Side-chain edits in a minibinder against release factor glutamine methyltransferase

The target was release factor glutamine methyltransferase from Bacillota, possibly just one domain of it: MVIKELLLKGSGLLKQNPNSNPSLESQVILAKLMNVDKSFLFAHIESEVEEELEDRYLSFIEKRKNGYPLQYLLGEVEFFGYKFKVREGVLIPRADTEILVSYVINYINKNNLDNYRLLEIGVGSGAIILSIAKNCPNGKLIGIDISEEALIIAKENQDNLSISNVTMFKSDLFEIFLNKPNKEEFDIIVSNPPYIDEEEMKKLQKEVLYEPQIALSGGVDGLMYYKRISLSARDFLKSGGMLAFEIGLTQGASVRDILYDFGYRDISIIKDLEQRDRVVVAYKD

The starting design was a 63-residue minibinder: MVTEEEDRALYEAMMYRLNKLQAKFDAGEPMTRGEERLRKKVLRAYQQYVRSGGKTKIYDLLR

Here is the predicted structure of the unmutated complex.
Amino acid sequence: MVIKELLLKGSGLLKQNPNSNPSLESQVILAKLMNVDKSFLFAHIESEVEEELEDRYLSFIEKRKNGYPLQYLLGEVEFFGYKFKVREGVLIPRADTEILVSYVINYINKNNLDNYRLLEIGVGSGAIILSIAKNCPNGKLIGIDISEEALIIAKENQDNLSISNVTMFKSDLFEIFLNKPNKEEFDIIVSNPPYIDEEEMKKLQKEVLYEPQIALSGGVDGLMYYKRISLSARDFLKSGGMLAFEIGLTQGASVRDILYDFGYRDISIIKDLEQRDRVVVAYKD
Amino acid sequence: MVTEEEDRALYEAMMYRLNKLQAKFDAGEPMTRGEERLRKKVLRAYQQYVRSGGKTKIYDLLR
């Protein structure tokens, strides 16, 4: 088939997936498989496509039609202006998470934190920690994740971005730090923890269920990791150090109350551009 | 419902925190208002847990 016919066929099939943009996604999938940009497709719309490439394209379209995430088919996502490799085993970075990244970068710059030390808990693909490191290169950053698969992907992304000031370890939260004779202390601890409650887990779109449940589920009320992290983080924050979380839309008050009860001060809820609660920040006394 | 494994992890984090803060308190070391608030919260949660014979979930006691 020629490019025009493949785009029409792919777009027609993707209409069966209400979470797709059929025209845009058919173009992006074909361009990816051909290793060209979208403008090439329209400049050569009548060109024949080889049978082997046609078959791969239609196979990807069928997976996408049935709810497989577009970003996993492409093997990448854009986050904070950078390309991150993603595949099954790691949460696909959400655009809303850029609010947390922006806040931390602005905090580092506003306070002139030279040689800052930062810990990210639950690095996933590395989207948060690597975006911060790239924009604020004079710090030393540690990332942890419980998933070895996530850490492999995050390391690929670190190498692709040529970032040298980040070190990553496998750990269940603070476990790797507990038996050290010299206590690690950070200026900033940041996390986008799993926060989806049990009832919302049951309502997730089919597409989201291809992502790892360990990266999504926050326990019965979505607050488990906020409690676990906040209890222990005080040991690993410098005096006046910042703890920052991404939160779910309805969790602002609950997370603020947890942080207050656990002894943090100057607790703020930060909204996204749509005026939805997105980030909670708090400080060690 | 919170699983047994999830609640045990929270219990261990709470006990680690309680033991550190209580040792600081017992030694008479200066404590900040935040440290004192946290110590009281986790101590109360632990006392309620013991009083229930270990039957009440830590998750609910740290509400």

The site centred on two helical stretches of the target, Leu223 to Asp235 and Tyr260 to Phe262, together with nearby loop residues such as Asp221, Tyr264 and Asp285. Binder helix 1 lay along the first stretch, helix 2 met the second, and helix 3 reached both. All structures and binding effects here came from computation rather than measurement. Each round made one edit to the best design so far, called the reference.

Round 1 tried R37A in helix 2, and predicted binding went down. Binder Arg37 had rested against target Tyr260 and hydrogen-bonded to the backbones of Tyr260 and Tyr264. The alanine variant could not be placed reliably, but a methyl group has neither that reach nor any hydrogen-bond donors, which probably explains the loss.

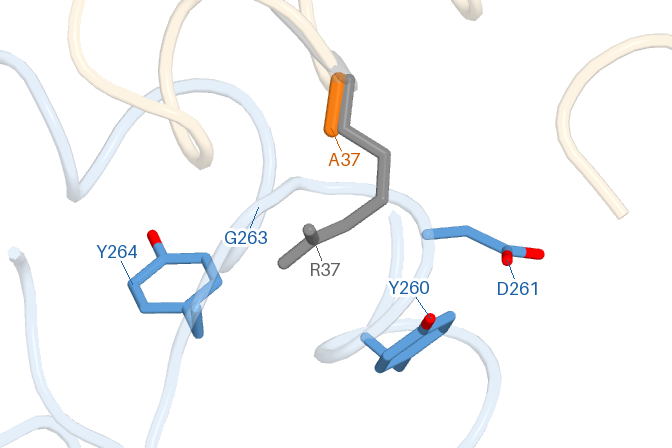
R37A near target Tyr260 and Tyr264, with the old side chain gray, the new one orange and target residues blue. These views use one predicted model apiece and draw its polar contacts as dashes; a bond that most other predictions lack is treated as absent in the text.

Round 2 made L10Q in helix 1, which left the reference as the far better predicted binder. Binder Leu10 had lain against target Lys227 and Arg228, whose long hydrocarbon stems offer a greasy surface despite their charged tips. Glutamine gave no dependable binding geometry, and its polar amide presumably suited that surface poorly.

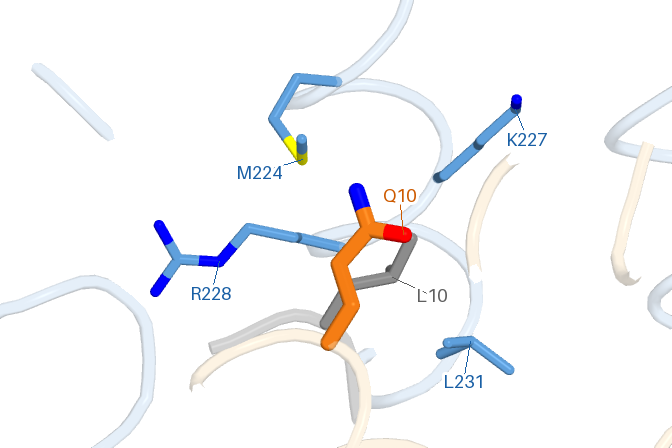
L10Q laid onto the earlier design's pose, beside target Lys227 and Arg228.

Round 3, L38F in helix 2, was modelled as a worse binder. Binder Leu38 had sat against target Phe262, and with phenylalanine the arrangement of the complex became uncertain. Both side chains are hydrophobic, so the trouble was probably the size or shape of the ring.

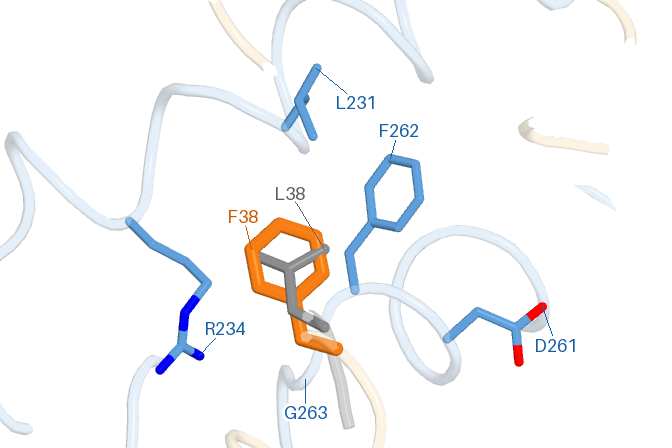
L38F with target Leu231, Arg234 and Phe262.

In round 4, E35N in helix 2 was expected to raise affinity for the target. Binder Glu35 had only grazed target Arg234 and Asp285, whereas Asn35 hydrogen-bonded to Arg234. That bond, and the removal of a negative charge near Asp285, may both have helped. Elsewhere, binder Arg37 traded its backbone hydrogen bonds for contact with target Asp261 and Gly263, binder Thr32 lost its packing against Asp285, and binder Arg17 came close to the similarly charged Arg234. E35N was carried forward.

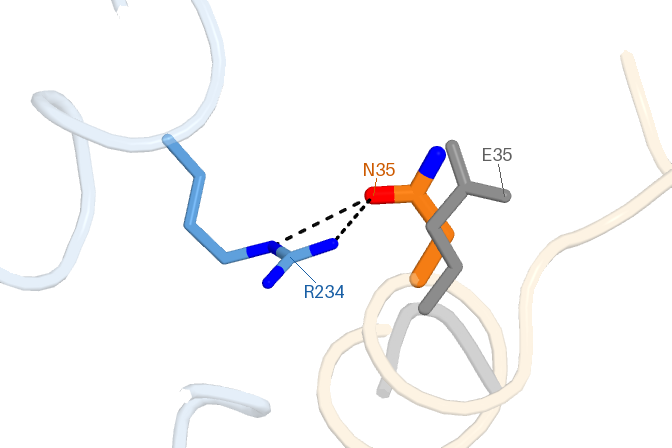
E35N beside target Arg234.

Round 5 introduced F25K in helix 1, and modelled binding appeared essentially unaffected. Neither side chain kept up any contact with the target, which would explain why so large a chemical change mattered so little. The edit was not kept.

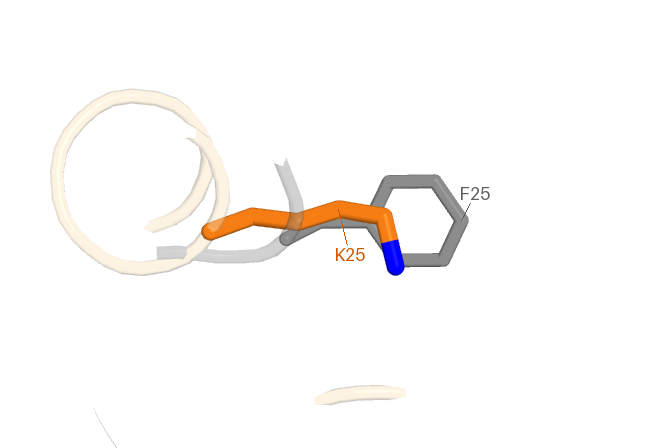
F25K, with no target residue near enough to draw.

In round 6, the binder carrying Y16R in helix 1 was computed to bind far less favorably than the reference. Binder Tyr16 had leaned on target Leu178, and the arginine variant had no trustworthy placement. Replacing an aromatic ring with a flexible, charged chain likely spoiled that hydrophobic contact.

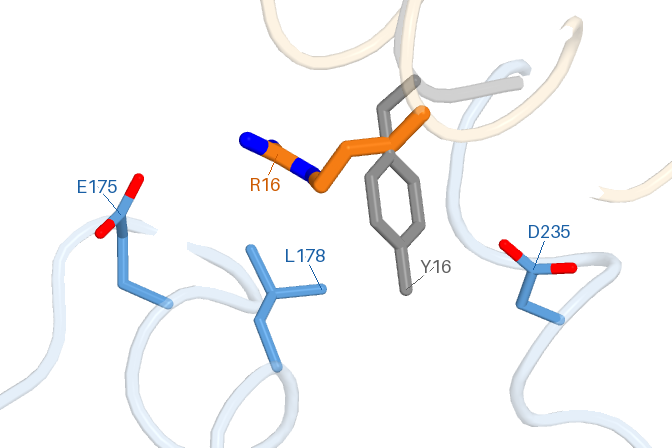
Y16R with target Glu175, Leu178 and Asp235.

Round 7 tried R17Q in helix 1, and predicted binding went up. Binder Arg17 had formed a salt bridge with target Asp235, but also sat near the positive charge of target Arg234. Gln17 kept the packing and backbone hydrogen bond to target Leu231 and replaced the salt bridge with a hydrogen bond. Relief from repulsion was plausibly worth more than the lost ion pair. Binder Ala13 also settled against Leu231, and binder Arg37 recovered its bonds to the target backbone while leaving Asp261. The reference now carried E35N and R17Q.

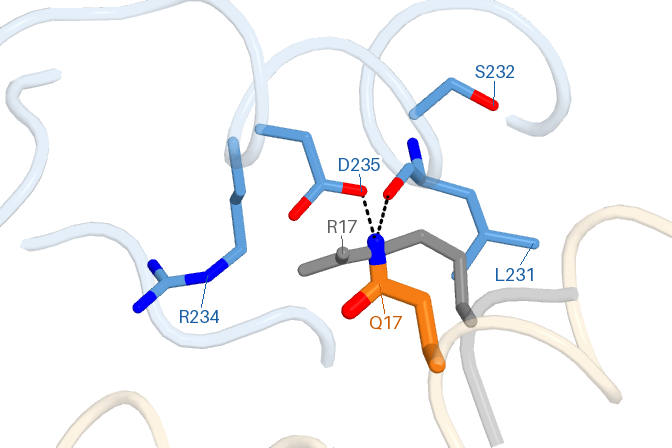
R17Q among target Leu231, Ser232, Arg234 and Asp235.

Round 8 made E12R in helix 1, and the reference remained the better predicted binder. Neither glutamate nor arginine touched the target consistently, so the contacts did not explain the drop.

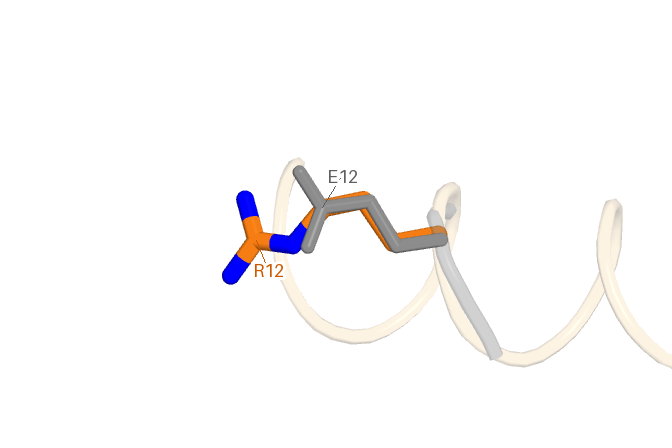
E12R, with no target residue within drawing distance.

Round 9, L38N, was modelled as a much worse binder. Binder Asn38 still touched target Phe262, but target Leu231 lost both its contact with binder Ala13 and its backbone hydrogen bond with binder Gln17. Together with round 3, this suggested that position 38 needed both the hydrophobicity and the shape of leucine, perhaps partly to keep helix 1 seated.

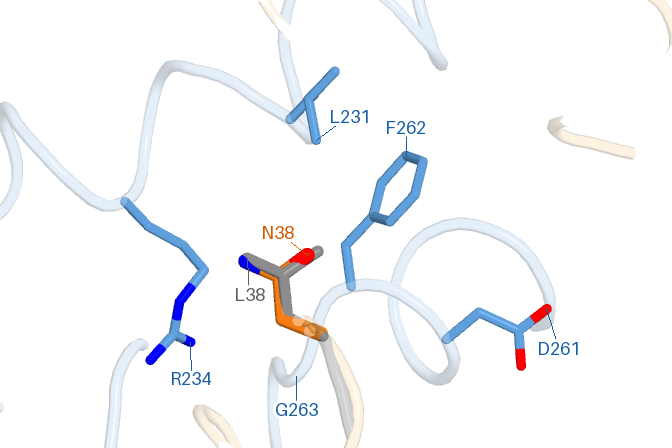
L38N with target Leu231, Arg234 and Phe262.

In round 10, M14F in helix 1 was expected to leave affinity about intact. Like the methionine, binder Phe14 only brushed target Leu231. Binder Leu38 gained contact with Leu231 while binder Tyr59 lost contact with target Val220, changes that may have cancelled out. The reference stayed as it was.

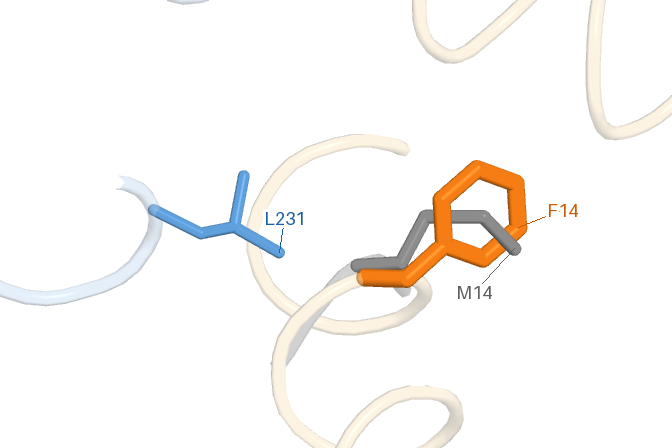
M14F next to target Leu231.

Round 11 introduced A13E in helix 1, and modelled binding appeared greatly diminished. Binder Ala13 had fitted against target Leu231, and no convincing complex emerged with glutamate. A larger, charged side chain probably could neither fit nor stay hydrated against that leucine.

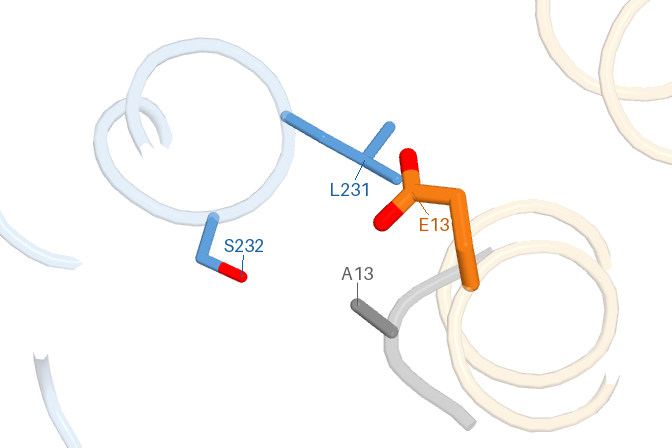
A13E laid onto the earlier design's pose, beside target Leu231 and Ser232.

In round 12, the binder carrying L62F in helix 3 was computed to bind comparably to the reference. Binder Phe62 retained the leucine's contact with target Phe262 and also reached target Lys227. There seemed to be room for a ring here, but the extra contact brought no clear benefit and the edit was not kept.

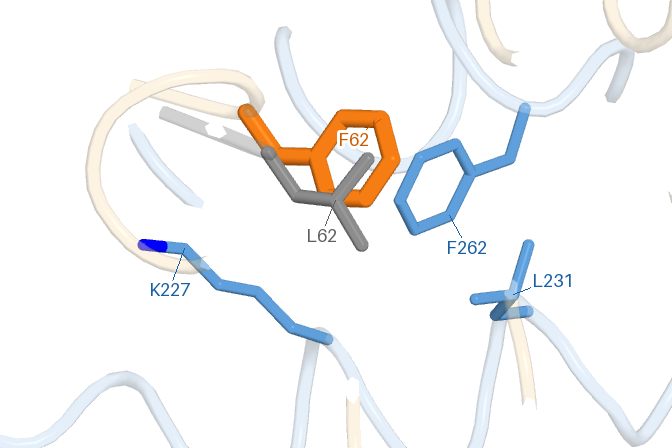
L62F with target Lys227, Leu231 and Phe262.

Round 13 tried A9V in helix 1, and predicted binding stayed about level. Both residues only skimmed target Arg228, so the added bulk apparently found little to grip. Binder Ala9 was retained.

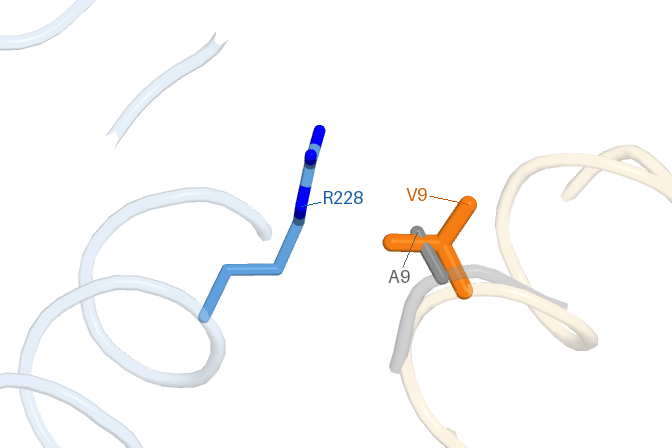
A9V near target Arg228.

Round 14 made L62Q, which left the reference ahead in predicted binding. Binder Gln62 touched target Lys227 and Phe262, just as phenylalanine had, while binder Tyr59 lost contact with target Val220. Since leucine and phenylalanine fared alike and glutamine fared worse, nonpolar character probably mattered more here than exact shape.

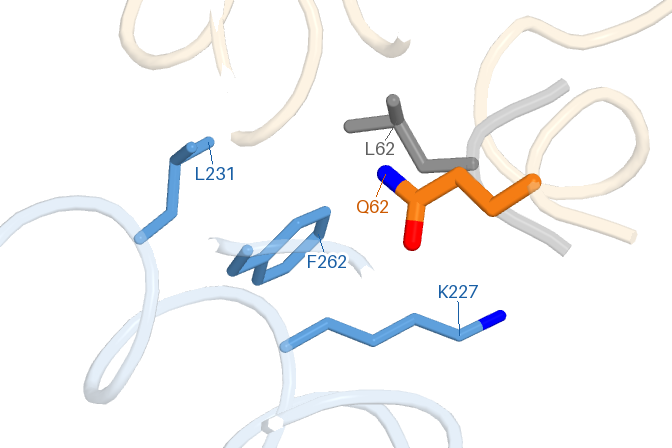
L62Q with target Lys227, Leu231 and Phe262.

Round 15, R37D, was modelled as a weaker binder. Binder Asp37 formed a salt bridge with target Arg265, but gave up the arginine's hydrogen bonds to the target backbone and its packing against Tyr260 and Gly263. As with alanine, the likely problem was a short side chain unable to donate those bonds, and the new ion pair did not seem to compensate.

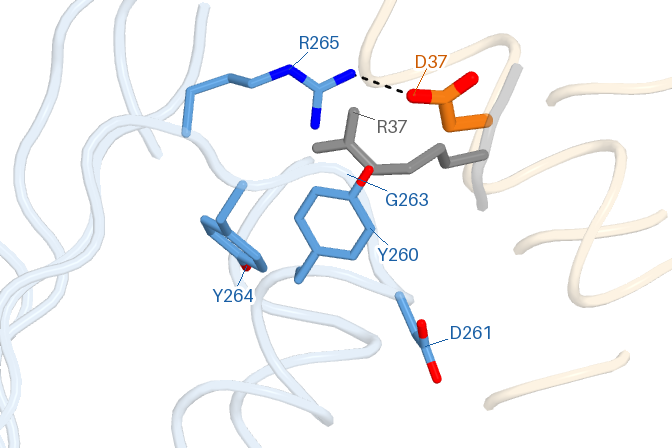
R37D with target Tyr260, Gly263, Tyr264 and Arg265.

In round 16, R51E in helix 2 was expected to raise affinity. Neither residue had a lasting contact with the target, so the interface offered no direct explanation. An effect on the binder's own fold or overall charge was possible but untested. R51E joined E35N and R17Q in the reference.

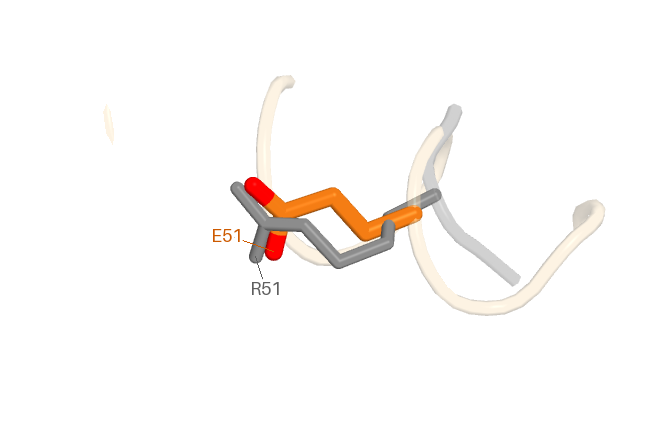
R51E, with no target residue close enough to show.

Round 17 introduced G34D in helix 2, and modelled binding appeared sharply diminished. The backbone of binder Gly34 had hydrogen-bonded to target Asp285. Asp34 lost that bond and instead pressed against target Gly263 and Asp285, bringing two negative charges together, while binder Arg37 lost contact with Gly263. Crowding and repulsion probably both contributed, and glycine was retained.

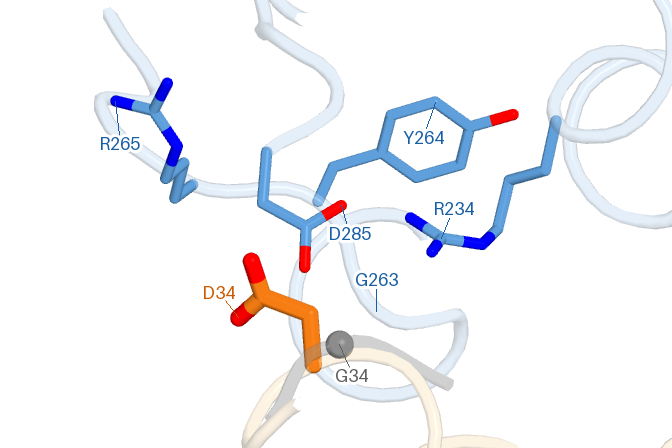
G34D with target Arg234, Gly263 and Asp285.

The best design overall carried E35N, R17Q and R51E, and was predicted to bind far better than the start, with a confidently modelled interface: MVTEEEDRALYEAMMYQLNKLQAKFDAGEPMTRGNERLRKKVLRAYQQYVESGGKTKIYDLLR

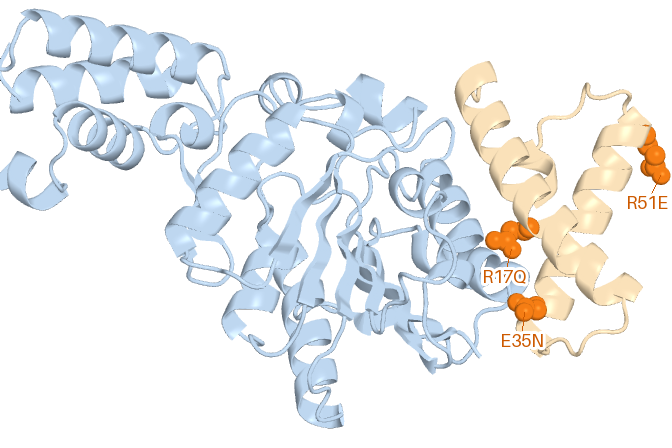
The whole final complex, with the target pale blue, the binder pale orange and the side chains changed by R17Q, E35N and R51E as orange spheres.

For this target, the predictions favored a closely fitted nonpolar centre. That meant binder Leu10 against the stems of target Lys227 and Arg228, a small Ala13 against target Leu231, and Leu38 plus either leucine or phenylalanine at 62 against target Phe262. Tyrosine was also strongly preferred to arginine at binder position 16, although it was not among the final design's steady contacts.

Around that centre, they favored well-placed hydrogen bonds: neutral amides at binder positions 17 and 35 facing target Leu231, Arg234 and Asp235, a long Arg37 reaching the target backbone at Tyr260 and Tyr264, and Gly34 allowing a close approach to target Asp285. Binder Lys20 and Lys41 formed salt bridges with target Asp235 and Asp261, and binder Tyr59 lay across target Val220, Asp221, Met224 and Lys227, but none of these was tested by an edit.

The predictions disfavored polar or charged residues at the nonpolar positions, a ring at binder position 38, a short side chain at 37, and like charges beside target Arg234 or Asp285. Extra bulk at binder positions 9 and 14 gained nothing. Away from the interface, glutamate was favored over arginine at both 12 and 51, for reasons the contacts did not reveal.